Sequence variants of an antibody Fv designed against an XdhC family protein

The target was an XdhC family protein from Gammaproteobacteria, or possibly one domain of it: MNIFTEAAKLEEQNCPFAMAQIVDSRGSTPRHSAQMLVRADGSIVGTIGGGMVERKVIEESLQALQERKPRLFHGRMARNGADAVGSDCGGAMSVFISGHG

The starting Fv comprised a VH and a VL chain: VH: EVQLVQSGAEVKKPGESLKISCKGSGYTSTDYWIGWVRQMPGKGLEWMGIILPELSITRYSPSFQGQVTISADKSITTAYLQWSSLKASDTAMYYCARAELGKGKPFDYWGQGTLVTVSS VL: DIVMTQTPLSSPVTLGQPASISCRSSQSLNNTDGVSRLSWLQQRPGQPPRLLIYKASNRASGVPDRFSGSGAGTDFTLKISRVEAEDVGVYYCMQTLKEPATFGGGTKVEIK

Residues are numbered sequentially along each chain, and those without a VH or VL label belong to the target. Binding was never measured; all structures and outcomes described here are computational predictions.

The site centred on the strand and loop residues from Arg39 to Ser43, where VH Trp33, VH Arg59 and CDR-H3 hydrogen-bonded to the target backbone. On one flank, a helical surface bearing Arg55, Glu59, Leu62, Gln63 and Gln66 met CDR-H1 and CDR-H2. On the other, the N-terminal region from Met1 to Cys15 faced VL. Each step was made on, and compared with, the best design up to that point, termed the parent sequence.

1. What VH T30Q and VL T32S together did to predicted binding was strengthen it. In CDR-H1, VH Gln30 kept the threonine's backbone hydrogen bond to Arg55. In CDR-L1, VL Thr32 had rested against Glu6 and hydrogen-bonded to Arg39; serine preserved these contacts, adding a hydrogen bond to Glu6 and packing against Met1. The smaller side chain may have positioned its hydroxyl more freely, although neither mutation was tested alone. Both were carried forward.

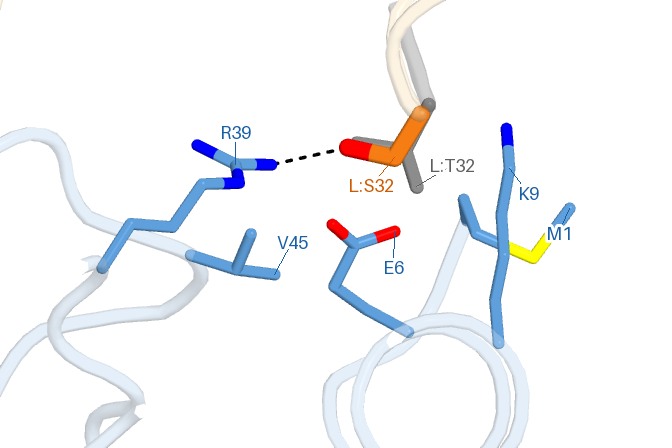
VL T32S is shown with the old side chain in gray, the new in orange, and target Met1, Glu6, Lys9, Arg39 and Val45 in blue. Dashes in these pictures mark polar contacts in a single prediction; only those that persist from model to model count as bonds in the text.

2. The VL R37K mutant looked like an improvement in the model. Neither residue at this CDR-L1 position made a lasting contact with the target, but the surrounding interactions changed. The backbones of VL Asn30 and VL Ser32 gained hydrogen bonds to Gln13 and Glu6, respectively, and VL Asp33 settled against Met1, while VL Ser32 lost its bond to Arg39. The benefit was probably indirect, with the less bulky lysine letting the loop sit differently. The mutation was retained.

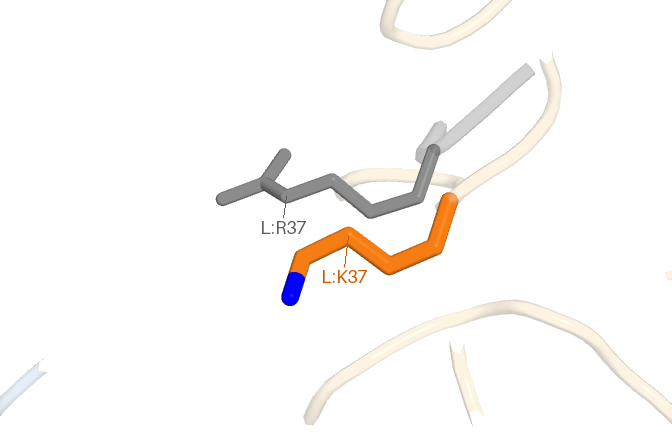
VL R37K is shown with no target residue near enough to be drawn.

3. VH L101R with VL D33I appeared to impair predicted binding severely. In the parent sequence, VH Leu101 of CDR-H3 lightly brushed Asp41, Gly42, Arg55 and Leu62, and VL Asp33 lay against Met1. The mutant could not be placed reliably, leaving its contacts unknown. Arginine may have been repelled by Arg55, or isoleucine may have disturbed CDR-L1. Neither was kept.

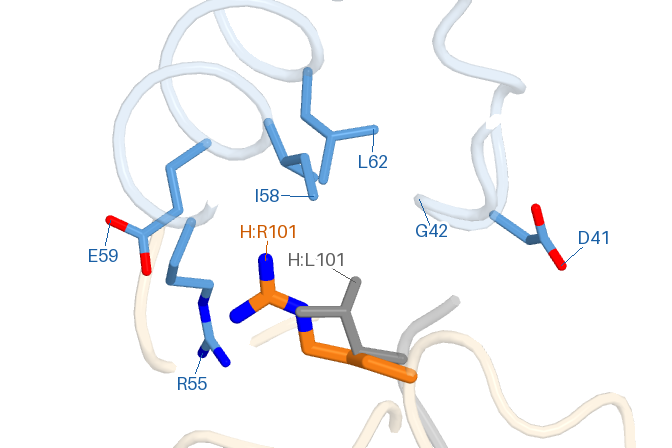
VH L101R is overlaid on the parent pose, near target Asp41, Gly42, Arg55, Glu59 and Leu62.

4. What VH G102T did to modelled binding was weaken it greatly. This CDR-H3 glycine had formed a backbone-to-backbone hydrogen bond with Asp41, whereas the mutant gave no dependable complex. Glycine permits close approach and backbone angles unfavorable to other residues, and a branched threonine plausibly interfered with either. The parent sequence stood.

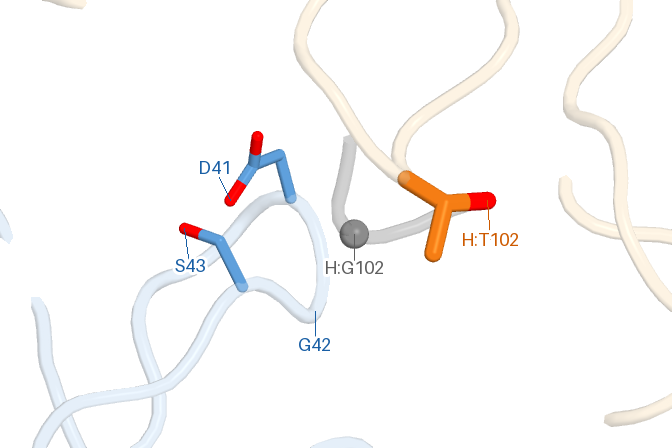
VH G102T is overlaid on the parent pose, beside target Asp41, Gly42 and Ser43.

5. The VH W33D and VH L55K double mutant looked like a large setback in the prediction. VH Trp33 in CDR-H1 had packed against Asp41 and hydrogen-bonded to its backbone. VH Leu55 in CDR-H2 had rested on Glu59 and Leu62, with a backbone hydrogen bond to Gln63. The mutant's placement was uncertain. Aspartate would replace an aromatic surface with negative charge beside Asp41, and lysine might cover Leu62 poorly despite the nearby Glu59. Either could account for the loss, and both were discarded.

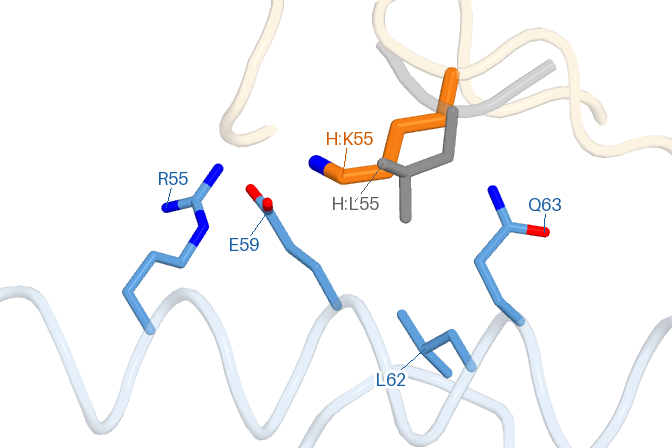
VH L55K is superposed on the parent pose, facing target Arg55, Glu59, Leu62 and Gln63.

6. VH L101Q with VL K98T appeared to reduce predicted binding sharply. VL Lys98 in CDR-L3 had hydrogen-bonded to the backbone of Gln13 and lain along Asn14 and Cys15, a reach that threonine probably could not match. Glutamine at VH 101 would meanwhile bring a polar amide near Leu62. No trustworthy pose emerged, the two effects could not be separated, and neither mutation was retained.

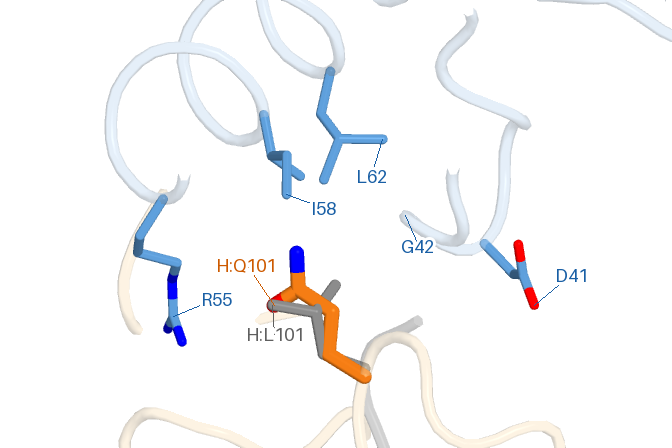
VH L101Q is superposed on the parent pose, among target Asp41, Gly42, Arg55, Ile58 and Leu62.

7. The computed effect of VH K105L was to strengthen binding. The CDR-H3 lysine had made no persistent target contact, whereas leucine packed against Asp41. Although lysine might seem the natural partner for an aspartate, it had formed no stable salt bridge, and a less flexible, nonpolar side chain apparently fitted this surface better. The mutation joined the parent sequence.

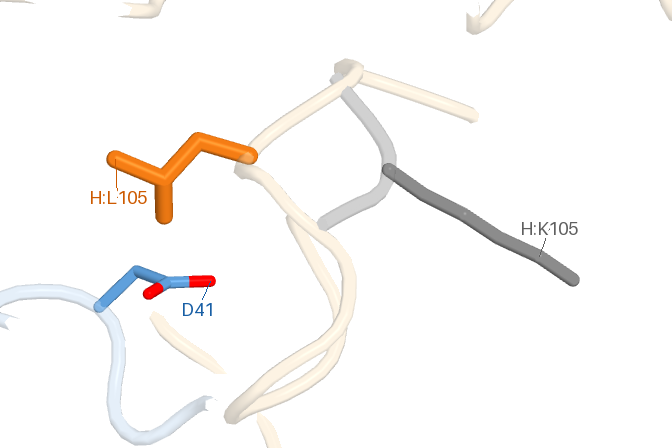
VH K105L is shown beside target Asp41, with the preceding binder overlaid on the mutant's pose.

8. The VH L101P mutant looked like a major step backward in the model. The leucine's glancing contacts with Asp41, Gly42, Arg55 and Leu62 hardly explained so large an effect, and the mutant had no reliable pose. Proline restricts the backbone and removes its amide hydrogen, so it may have distorted CDR-H3 next to VH Gly102. A role for leucine in shaping the loop would also fit the arginine and glutamine variants, and it was left in place.

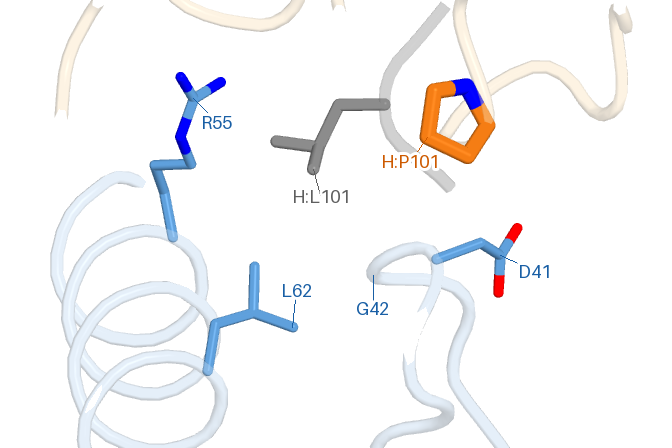
VH L101P is laid onto the parent pose, near target Asp41, Gly42, Arg55 and Leu62.

9. VH R59L with VH G102T appeared to impair modelled binding greatly. VH Arg59 in CDR-H2 had packed against Ala40 and hydrogen-bonded to its backbone, a bond that a leucine side chain cannot supply. The complex could not be modelled with confidence. Because VH G102T had been very damaging alone, the cost of losing the arginine remained unknown. Both mutations were dropped.

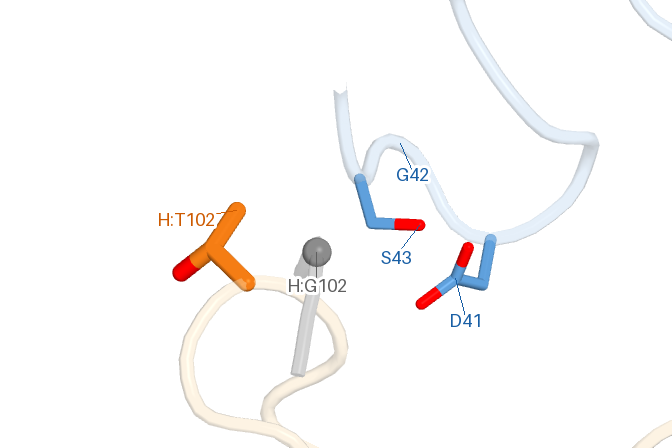
VH G102T from the double mutant is laid onto the parent pose, beside target Asp41, Gly42 and Ser43.

10. What VL S28T did to predicted binding was leave it essentially unchanged. The CDR-L1 serine had only grazed Gln13; threonine grazed both Lys9 and Gln13, while VL Leu97 lost its packing against Gln13. This peripheral position seemed to tolerate either small hydroxyl residue, and the parent sequence kept serine.

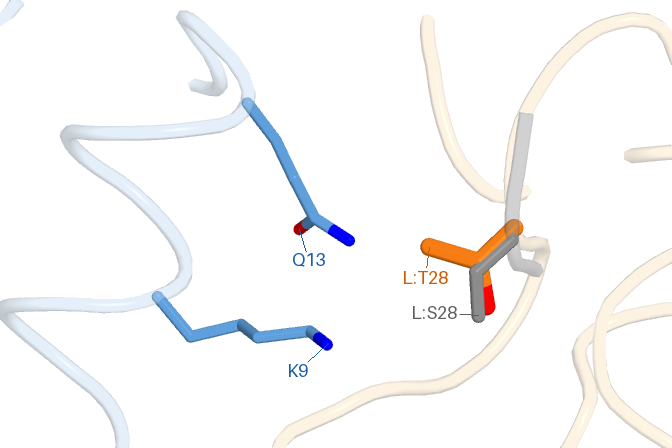
VL S28T is shown with target Lys9 and Gln13.

11. The VL N31D mutant looked like a step backward in the prediction. The CDR-L1 asparagine had made marginal contact with Met1, Glu6, Lys9 and Arg39, and aspartate kept only that with Lys9. VL Asn30 lost its backbone hydrogen bond to Gln13, and VL Ser32 its packing against Thr5. Negative charge near Glu6 may have shifted the loop, at a cost exceeding any relief from VL Lys37 no longer lying close to the similarly charged Arg39. Asparagine was retained.

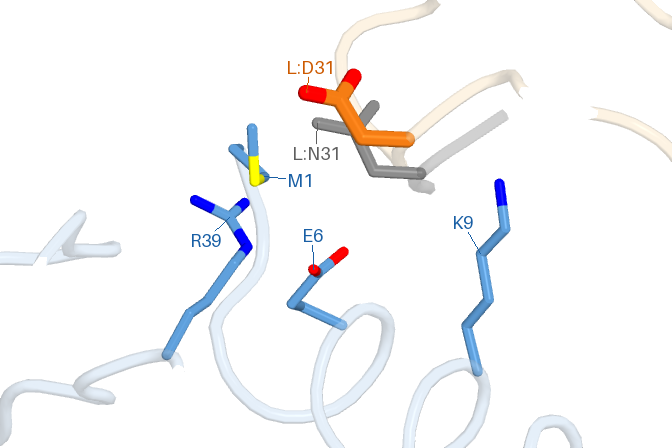
VL N31D is shown with target Met1, Glu6, Lys9 and Arg39.

12. VH G102D appeared to weaken computed binding drastically. Where glycine had bonded to the Asp41 backbone, aspartate yielded no credible arrangement. Charge repulsion may have contributed, but neutral threonine had also been very harmful, making limited space or backbone geometry the likelier common cause. The mutation was rejected.

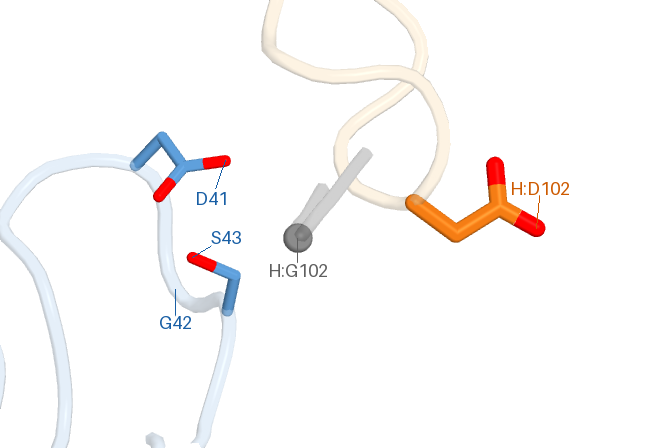
VH G102D is overlaid on the parent pose, next to target Asp41, Gly42 and Ser43.

13. The joint predicted effect of VH I57S and VL K37E was to weaken binding greatly. VH Ile57 in CDR-H2 had packed across Leu62, Gln63 and Gln66, whereas serine offered only a hydrogen bond to Gln66. Glutamate at VL 37 removed the positive charge near Arg39 but formed no stable target contact. VL Ser32 also lost its packing against Thr5 and its backbone bond to Glu6, and VL Leu97 no longer rested on Gln13. With contacts lost on both flanks, neither mutation could be singled out, and neither was kept.

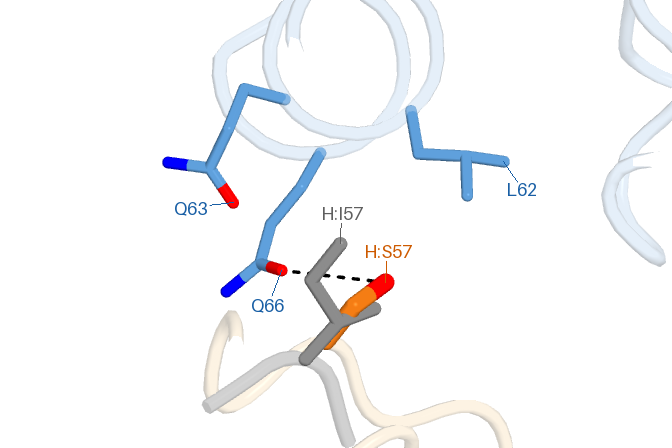
VH I57S is shown facing target Leu62, Gln63 and Gln66.

14. On balance, the VH G104Y mutant looked neither better nor worse in the model. The CDR-H3 glycine's backbone hydrogen bond to Asp41 gave way to tyrosine packing against Arg39 and Ser43. The ring's added surface may have roughly offset the lost bond. The parent sequence was unchanged.

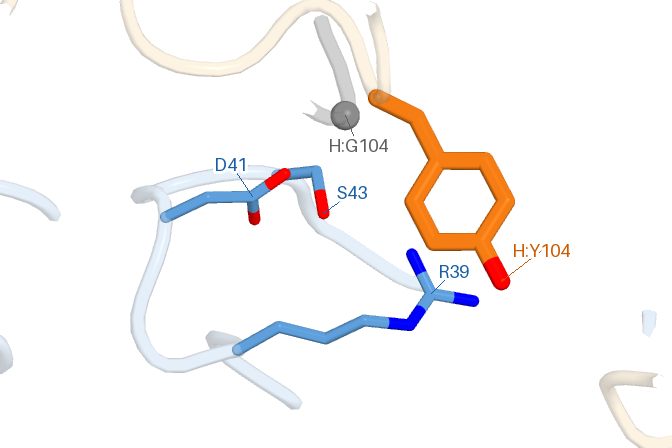
VH G104Y is shown with target Arg39, Asp41 and Ser43.

15. VH R59H with VH L101H appeared to impair predicted binding heavily. The mutant could not be positioned with confidence. Histidine may have been too short to reproduce the arginine's bond to the Ala40 backbone, or too polar and rigid to replace leucine near Gly42 and Leu62. These possibilities were not separated, and both mutations were discarded.

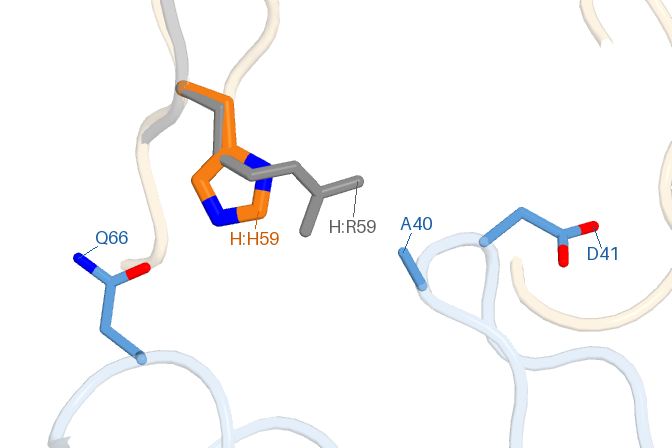
VH R59H is superposed on the parent pose, near target Ala40, Asp41 and Gln66.

The highest-ranked design was that of step 7, carrying VH T30Q, VH K105L, VL T32S and VL R37K. It was predicted to bind far better than the starting Fv, through a confidently modelled interface.

Its sequence was: VH: EVQLVQSGAEVKKPGESLKISCKGSGYTSQDYWIGWVRQMPGKGLEWMGIILPELSITRYSPSFQGQVTISADKSITTAYLQWSSLKASDTAMYYCARAELGKGLPFDYWGQGTLVTVSS VL: DIVMTQTPLSSPVTLGQPASISCRSSQSLNNSDGVSKLSWLQQRPGQPPRLLIYKASNRASGVPDRFSGSGAGTDFTLKISRVEAEDVGVYYCMQTLKEPATFGGGTKVEIK

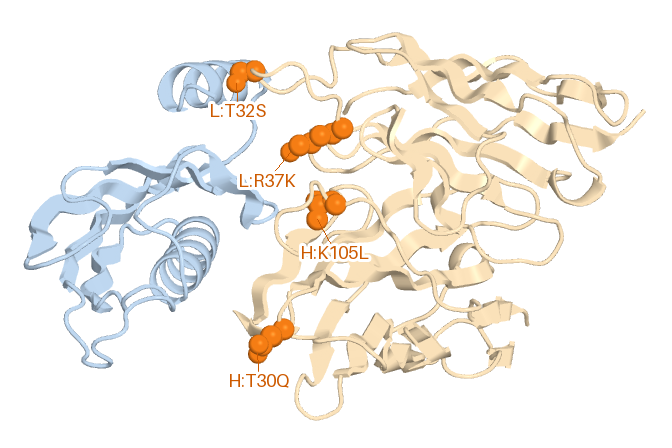
The final complex is shown with the target in pale blue, the binder in pale orange, and side chains differing from the start as orange spheres.

At the centre of the site, the predictions favored a close fit around Asp41, with backbone hydrogen bonds from VH Gly102, VH Lys103 and VH Gly104 and packing from VH Trp33 and VH Leu105. They favored glycine at VH 102, where threonine and aspartate were each very damaging, while VH 104 tolerated tyrosine. Every variant lacking VH Leu101 fared far worse, although only proline was tested alone.

On the VH side, the favored design placed nonpolar VH Leu55 and VH Ile57 around Leu62, paired VH Asp31 with Arg55 in a salt bridge, and reached the Ala40 backbone with the long donor side chain of VH Arg59. VL Lys98 did the same at Gln13. Support for these residues, as for VH Trp33, came only from modelled contacts and, in most cases, paired mutations. In CDR-L1, the predictions favored neutral asparagine at VL 31 and lysine over arginine at VL 37, in a design with a small serine at VL 32 against Glu6. They argued against adding negative charge at VL 31, making the packing residues polar, and above all crowding or constraining CDR-H3 at VH 101 and VH 102.